# Substitutions in a nanobody against an Arabidopsis Gnk2-homologous domain

The starting design was a 121-residue nanobody (VHH) modelled against the Gnk2-homologous domain of probable cysteine-rich repeat secretory protein 6 from Arabidopsis thaliana.

Target: QPSQNLTDCNQFPDTYQSNRNTVLSTLRNHSSLGSYYFNATAGLSPNTVYGMFLCIGNISKTSCSNCVHSATLEMDKSCESHDTSFMFSDECMVRYSDNSF

Starting design: EVKLVESGGGLVQPGGSLRLSCAASGRTFGIIVMGWYRQTPGKQRDLVAGILTDGVTNYGDSVKGRFTISRDNTKNTVYLQMNSLKPEDTAVYYCAALRPGDIPGLFYLYWGQGTQVTVSS

Predicted complex (target, then binder):
Amino acid sequence: QPSQNLTDCNQFPDTYQSNRNTVLSTLRNHSSLGSYYFNATAGLSPNTVYGMFLCIGNISKTSCSNCVHSATLEMDKSCESHDTSFMFSDECMVRYSDNSF
Amino acid sequence: EVKLVESGGGLVQPGGSLRLSCAASGRTFGIIVMGWYRQTPGKQRDLVAGILTDGVTNYGDSVKGRFTISRDNTKNTVYLQMNSLKPEDTAVYYCAALRPGDIPGLFYLYWGQGTQVTVSS
């Protein structure tokens, strides 16, 4: 088996973590396309991931996209499985969960 | 539409504790997150803590392990328990609530007037 990098657990994601990363990438892509709000889902039970972002108020599309990109890239680093998380700032909110919301 | 009233600020010595409260009234249906921001002079507001309606929380890095946000849904009130306070926690603390606006797909933060927290020996 390949050696694991103890500081980069994303080299070997489990099914849930892979689905989470797919959801977060989908959110990133839609924010780049100019959406101020988007929901995404990936995977099948029991490894389904639900995600969303929203951008706050009248911020520019560039600020919205930057906020979502920064939050989702940080969330990609999680080594937990079947977790839920959110980021909340004065520019955007991003959330993923193992339960629908 | 949403009115937020903070209380509980004040002067405290380093290492001390304070508990902030924020009561929401008005159009409180649809609030999806409540939280606390803080601002020092000359700086942008920084997120301190947020809590979703289902109880999931998030904290700014500088306050993790020291501050605890909680919510009483029956009173539309959130609390911030602030322990092990440091001089760098000195700021105006603002309650914030996020809910949908009238235009589909747009969301707005509503702000309280702020409460001063001063950590000084």

All structures and binding effects here came from computation, not measurement. Numbering runs sequentially along each chain and follows no antibody scheme.

The binder lay across largely hydrophobic strands. Its Val33 (CDR1) and framework Tyr37 and Leu47 gathered around target Phe88. CDR2 covered target Phe86, Met93 and Arg95, while CDR3 reached over target Leu54 to the loop at Ile56 and Gly57.

Each variant was compared with the parent sequence, meaning the best design so far, and only improvements were carried forward.

## p.Asp102Gly and p.Tyr108Gly

In CDR3, Asp102 had no steady target contact, while Tyr108 rested on target Gly57. With both changed to glycine, predicted affinity worsened. Gly108 only grazed the target, and binder Asn58 lost a hydrogen bond. The loop may have become too flexible, but neither substitution could be blamed alone.

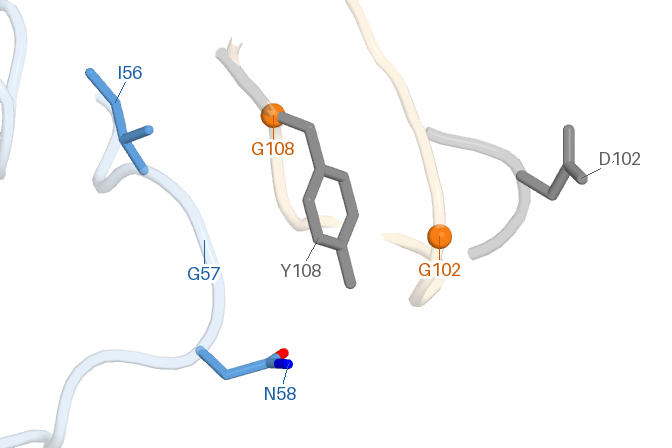
p.Asp102Gly and p.Tyr108Gly with target Ile56, Gly57 and Asn58 (old side chains gray, new orange, target blue). These views use one predicted model apiece and draw its polar contacts as dashes; a bond that most other predictions lack is treated as absent in the text.

## p.Thr57Trp and p.Phe107Ala

Thr57 (CDR2) skimmed target Phe86, and Phe107 (CDR3) packed against target Tyr37 and Leu54. The double variant was predicted to bind less tightly than the parent sequence. Trp57 added little, while Ala107 kept a backbone hydrogen bond to target Gly57 but lost target Tyr37, plausibly part of the cost.

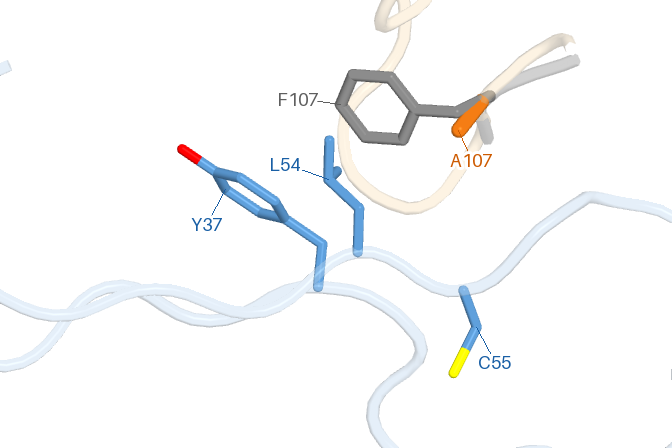
p.Phe107Ala with target Tyr37, Leu54 and Cys55.

## p.Leu52Arg

Leu52 (CDR2) sat against target Phe86, Met93 and Arg95. Owing to the arginine, the modelled complex weakened greatly. No reliable binding pose emerged, probably because a positive charge suited neither the hydrophobic patch nor the target's own arginine.

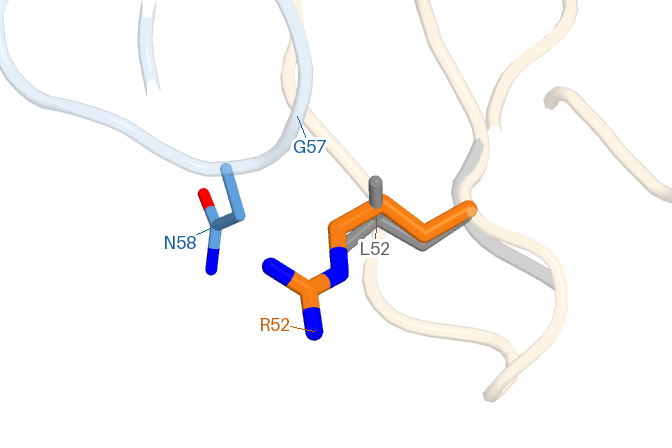
p.Leu52Arg with target Gly57 and Asn58, the old binder overlaid on the new pose.

## p.Val56Ile

Val56 (CDR2) leaned on target Thr84 and Phe86. Taken on its own, isoleucine appeared to disfavor binding in the model. It merely brushed those residues, and binder Phe107 lost its backbone hydrogen bond, suggesting that the extra bulk shifted the binder.

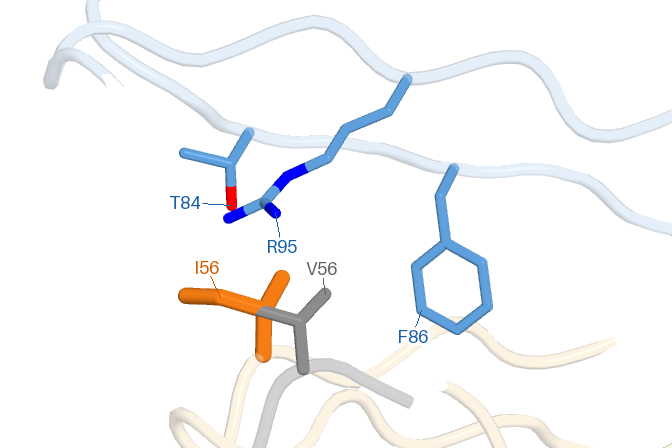
p.Val56Ile with target Thr84, Phe86 and Arg95.

## p.Asn58Trp

Binder Asn58 (CDR2) packed against target Phe86 and hydrogen-bonded to its backbone. With tryptophan there, computed affinity fell sharply. The binder could no longer be placed with confidence; the indole was probably too large for this spot.

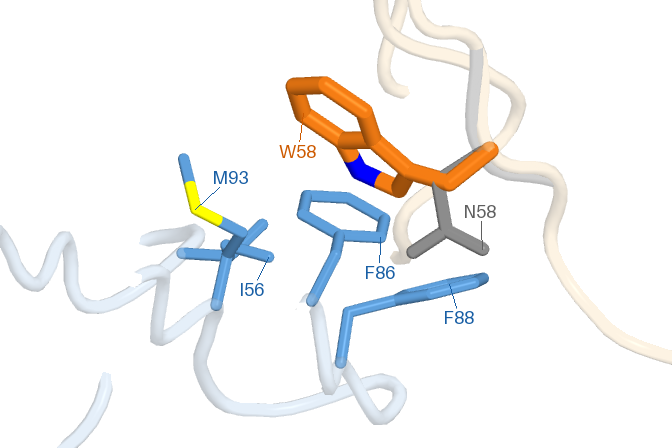
p.Asn58Trp with target Ile56, Phe86, Phe88 and Met93, the old binder overlaid on the new pose.

## p.Tyr108Lys

Lysine replaced the CDR3 tyrosine lying on target Gly57. This variant was predicted to bind about as tightly as the parent sequence. Lys108 hardly reached the target, but binder Leu106 picked up target Tyr36 and Gly57, perhaps compensating.

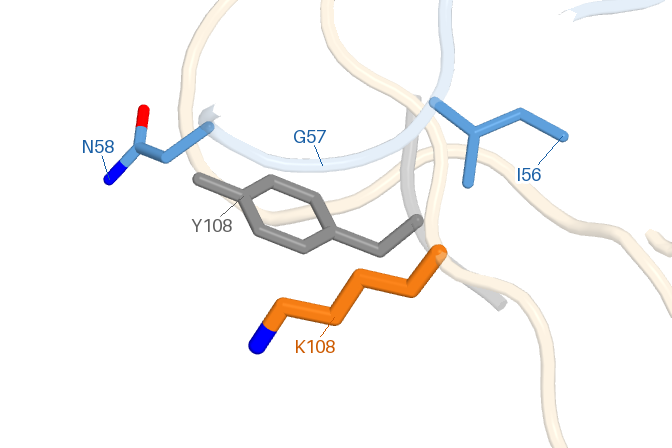
p.Tyr108Lys with target Ile56, Gly57 and Asn58.

## p.Asp54Tyr and p.Leu109Phe

Asp54 (CDR2) formed a salt bridge with target Arg95, and Leu109 (CDR3) touched target Ile56, Phe88 and Asp90. After both substitutions, the modelled complex held about as before. The bridge vanished, while Phe109 added target Ser89 and binder Trp111 met target Asp90. Losses and gains may have cancelled.

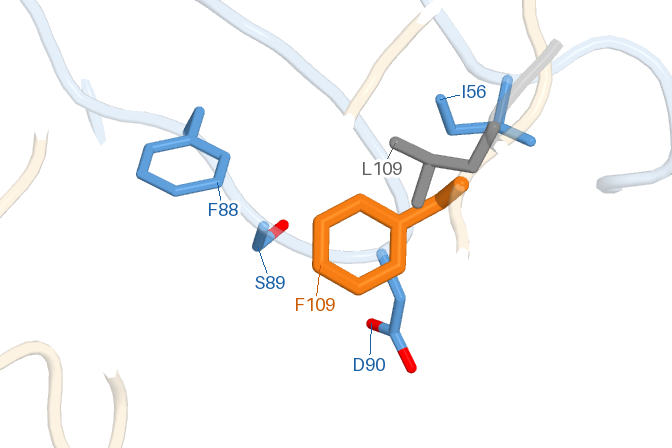
p.Leu109Phe with target Ile56, Phe88, Ser89 and Asp90.

## p.Leu109Tyr

The same leucine, beside target Ile56, Phe88 and Asp90, became tyrosine. By itself, this was predicted to disfavor binding. Tyr109 hydrogen-bonded to the backbone of target Ser89, but binder Leu98 lost target Ile56 and Met93. The new bond apparently did not repay the lost packing.

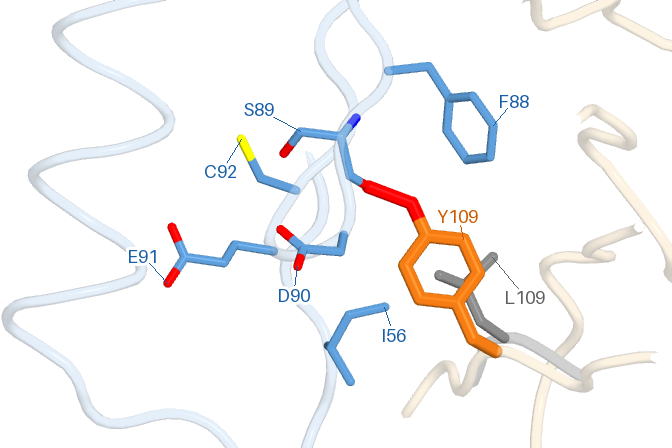
p.Leu109Tyr with target Ile56, Phe88, Ser89 and Asp90.

## p.Val33Ala

Val33 (CDR1) pressed on target Phe88. With alanine, predicted affinity worsened. Ala33 still reached that ring, but binder Leu98 lost target Ile56. A lone methyl group probably filled the space less well.

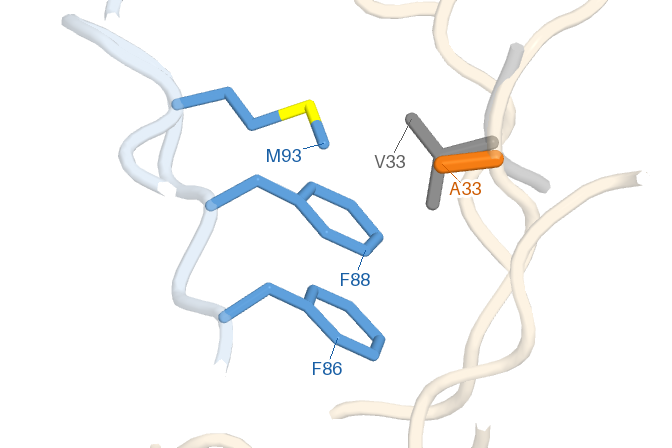
p.Val33Ala with target Phe86, Phe88 and Met93.

## p.Leu98Tyr

Leu98 (CDR3) nestled among target Leu54, Ile56, Phe88 and Met93. The tyrosine variant was computed to bind less tightly than the parent sequence. It gained a hydrogen bond to the backbone of target Ser89 but lost target Met93, and binder Asn58 lost its hydrogen bond. The long, polar-tipped ring likely fitted this hydrophobic center poorly.

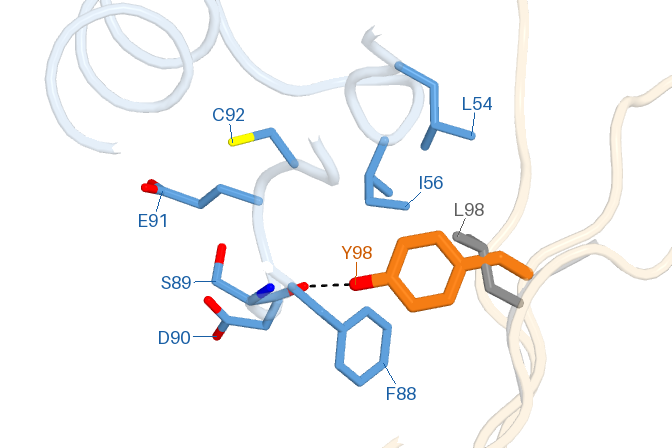
p.Leu98Tyr with target Leu54, Ile56, Phe88 and Ser89.

## p.Ile32Leu

Ile32 (CDR1) only grazed target Leu54 and Met93. With leucine, the complex stayed at about its previous predicted strength. Leu32 likewise just brushed target Leu54, so rearranging a marginal side chain seemingly mattered little.

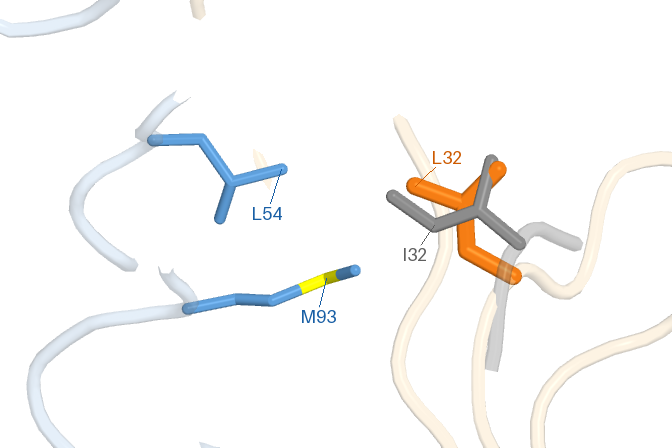
p.Ile32Leu with target Leu54 and Met93.

## p.Val56Thr

Threonine replaced the CDR2 valine touching target Thr84 and Phe86. On its own, it appeared binding-neutral in the model. Both contacts survived. Since threonine matches valine's shape and the larger isoleucine had fared worse, size probably mattered more than polarity.

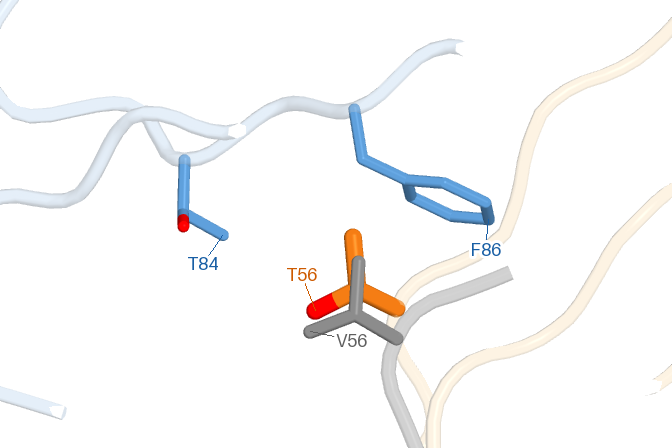
p.Val56Thr with target Thr84 and Phe86.

## p.Ile103Val

Ile103 (CDR3) made no lasting target contact. With valine, predicted affinity was essentially maintained. Val103 also stayed clear of the target, which likely explained the indifference.

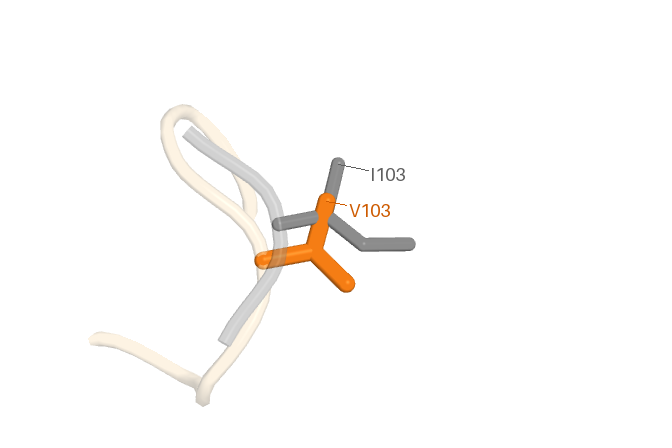
p.Ile103Val, with no target residue near enough to draw.

## p.Phe107Asn

Asparagine replaced the CDR3 ring covering target Tyr37 and Leu54. The variant was predicted to bind less tightly than the parent sequence. Asn107 added a hydrogen bond to the backbone of target Cys55 but, like alanine, lost target Tyr37. Aromatic packing seemed worth more than the polar contact.

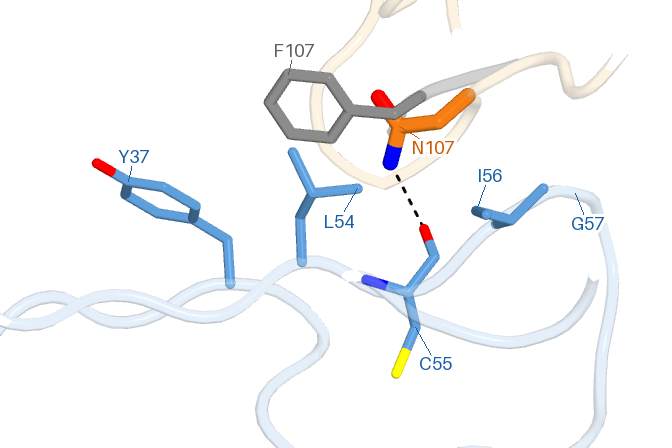
p.Phe107Asn with target Tyr37, Leu54, Cys55, Ile56 and Gly57.

## p.Ile32Leu and p.Tyr108Lys

This variant paired substitutions at binder Ile32, near target Leu54 and Met93, and binder Tyr108, on target Gly57. The modelled complex remained about as strong as before. Neither new side chain engaged much, and a salt bridge from framework Arg45 to target Asp90 brought no evident net gain.

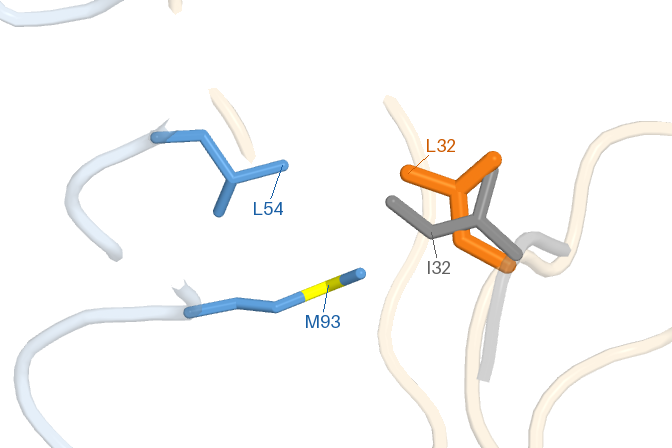
p.Ile32Leu in the double variant, with target Leu54 and Met93.

## p.Asn58Thr

Binder Asn58, hydrogen-bonded to the backbone of target Phe86, became threonine. Taken alone, this was predicted to be roughly neutral. Thr58 preserved both the bond and the packing, suggesting that another small polar residue could do the job where tryptophan could not.

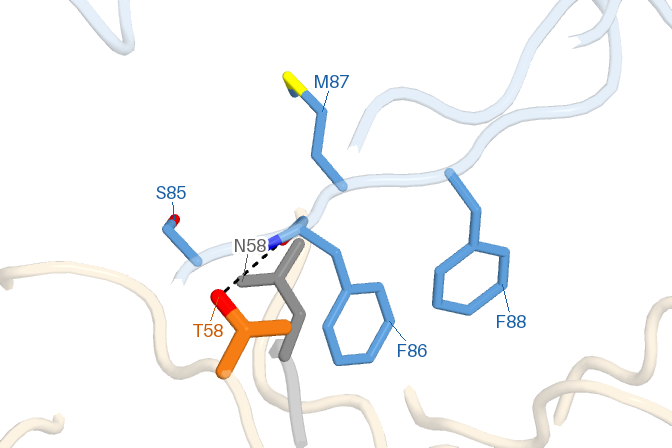
p.Asn58Thr with target Ser85, Phe86, Met87 and Phe88.

## p.Val33Trp

Tryptophan replaced the CDR1 valine on target Phe88. Predicted affinity improved, and this variant became the parent sequence. Trp33 spanned target Phe86 and Phe88, and binder Leu106 gained target Tyr36 and Gly57, although binder Tyr37 lost target Phe88. Given alanine's poorer showing, broader coverage of the two rings was the likely benefit.

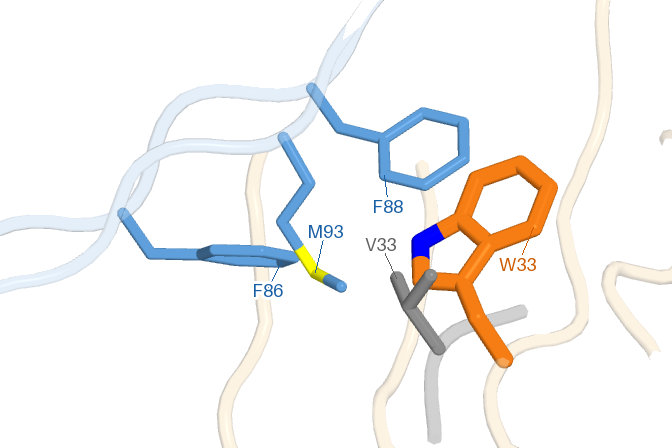
p.Val33Trp with target Phe86, Phe88 and Met93.

## p.Leu98Ile and p.Gly105Asp

In the new parent sequence's CDR3, Leu98 touched target Phe88, while Gly105 had no steady partner. The double variant was predicted to bind slightly more tightly, and both substitutions were kept. Ile98 retained its contact, and binder Asp105 and Phe107 both gained target Tyr37. That packing may have helped, but neither substitution was tested alone.

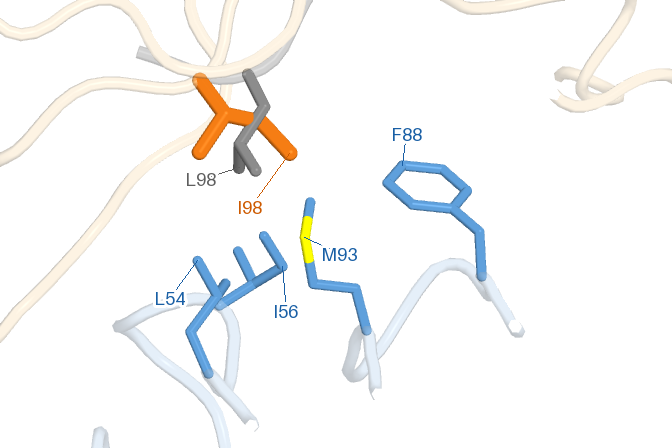
p.Leu98Ile with target Leu54, Ile56, Phe88 and Met93.

## p.Tyr108Gly

Binder Tyr108 still lay against target Gly57. Owing to the change to glycine, the modelled complex strengthened, and the substitution was kept. Gly108 scarcely touched target Ile56 and Gly57, so contacts did not explain the gain. Its earlier appearance in a poorer variant involved both p.Asp102Gly and a different parent sequence, and either could account for the contrast.

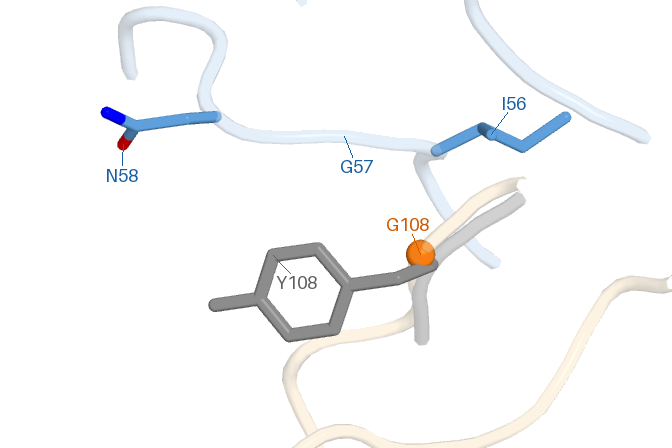
p.Tyr108Gly with target Ile56, Gly57 and Asn58.

## p.Val33Trp, p.Leu98Ile, p.Gly105Asp and p.Tyr108Gly together

The best design carried these four substitutions. It was predicted to be far better than the start, with a confidently modelled interface.

Final design: EVKLVESGGGLVQPGGSLRLSCAASGRTFGIIWMGWYRQTPGKQRDLVAGILTDGVTNYGDSVKGRFTISRDNTKNTVYLQMNSLKPEDTAVYYCAAIRPGDIPDLFGLYWGQGTQVTVSS

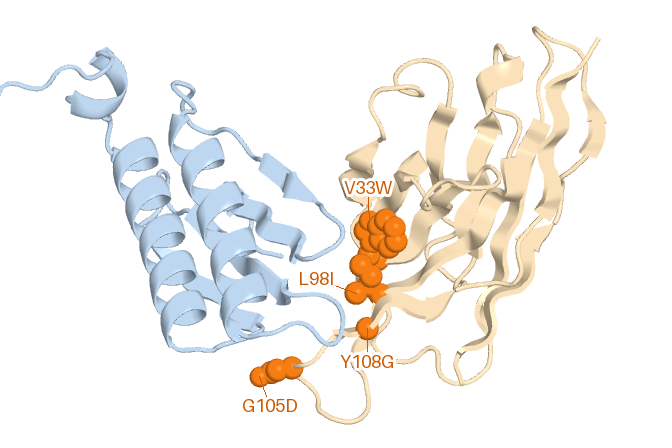
The final complex, with the target pale blue, the binder pale orange and the changed side chains as orange spheres.

## What this target wants from a binder

The predictions favored hydrophobic coverage of target Phe86, Phe88 and Met93, using a large aromatic at binder position 33, leucine at 52, and leucine or isoleucine at 98. In CDR2, they favored a valine-sized residue at 56 and a small polar one at 58. Binder Asp54 kept its salt bridge to target Arg95, although one double variant lost it without net cost.

In CDR3, they favored Phe107, with its ring on target Tyr37 and Leu54 and its backbone bonded to target Gly57. Binder Asp105 and Gly108 suited the final context.

The predictions argued against arginine at binder position 52, extra bulk at 56 or 58, alanine at 33, and removing the ring at 107. They also disfavored trading packing for a new hydrogen bond, as happened with tyrosine at 98 or 109 and asparagine at 107.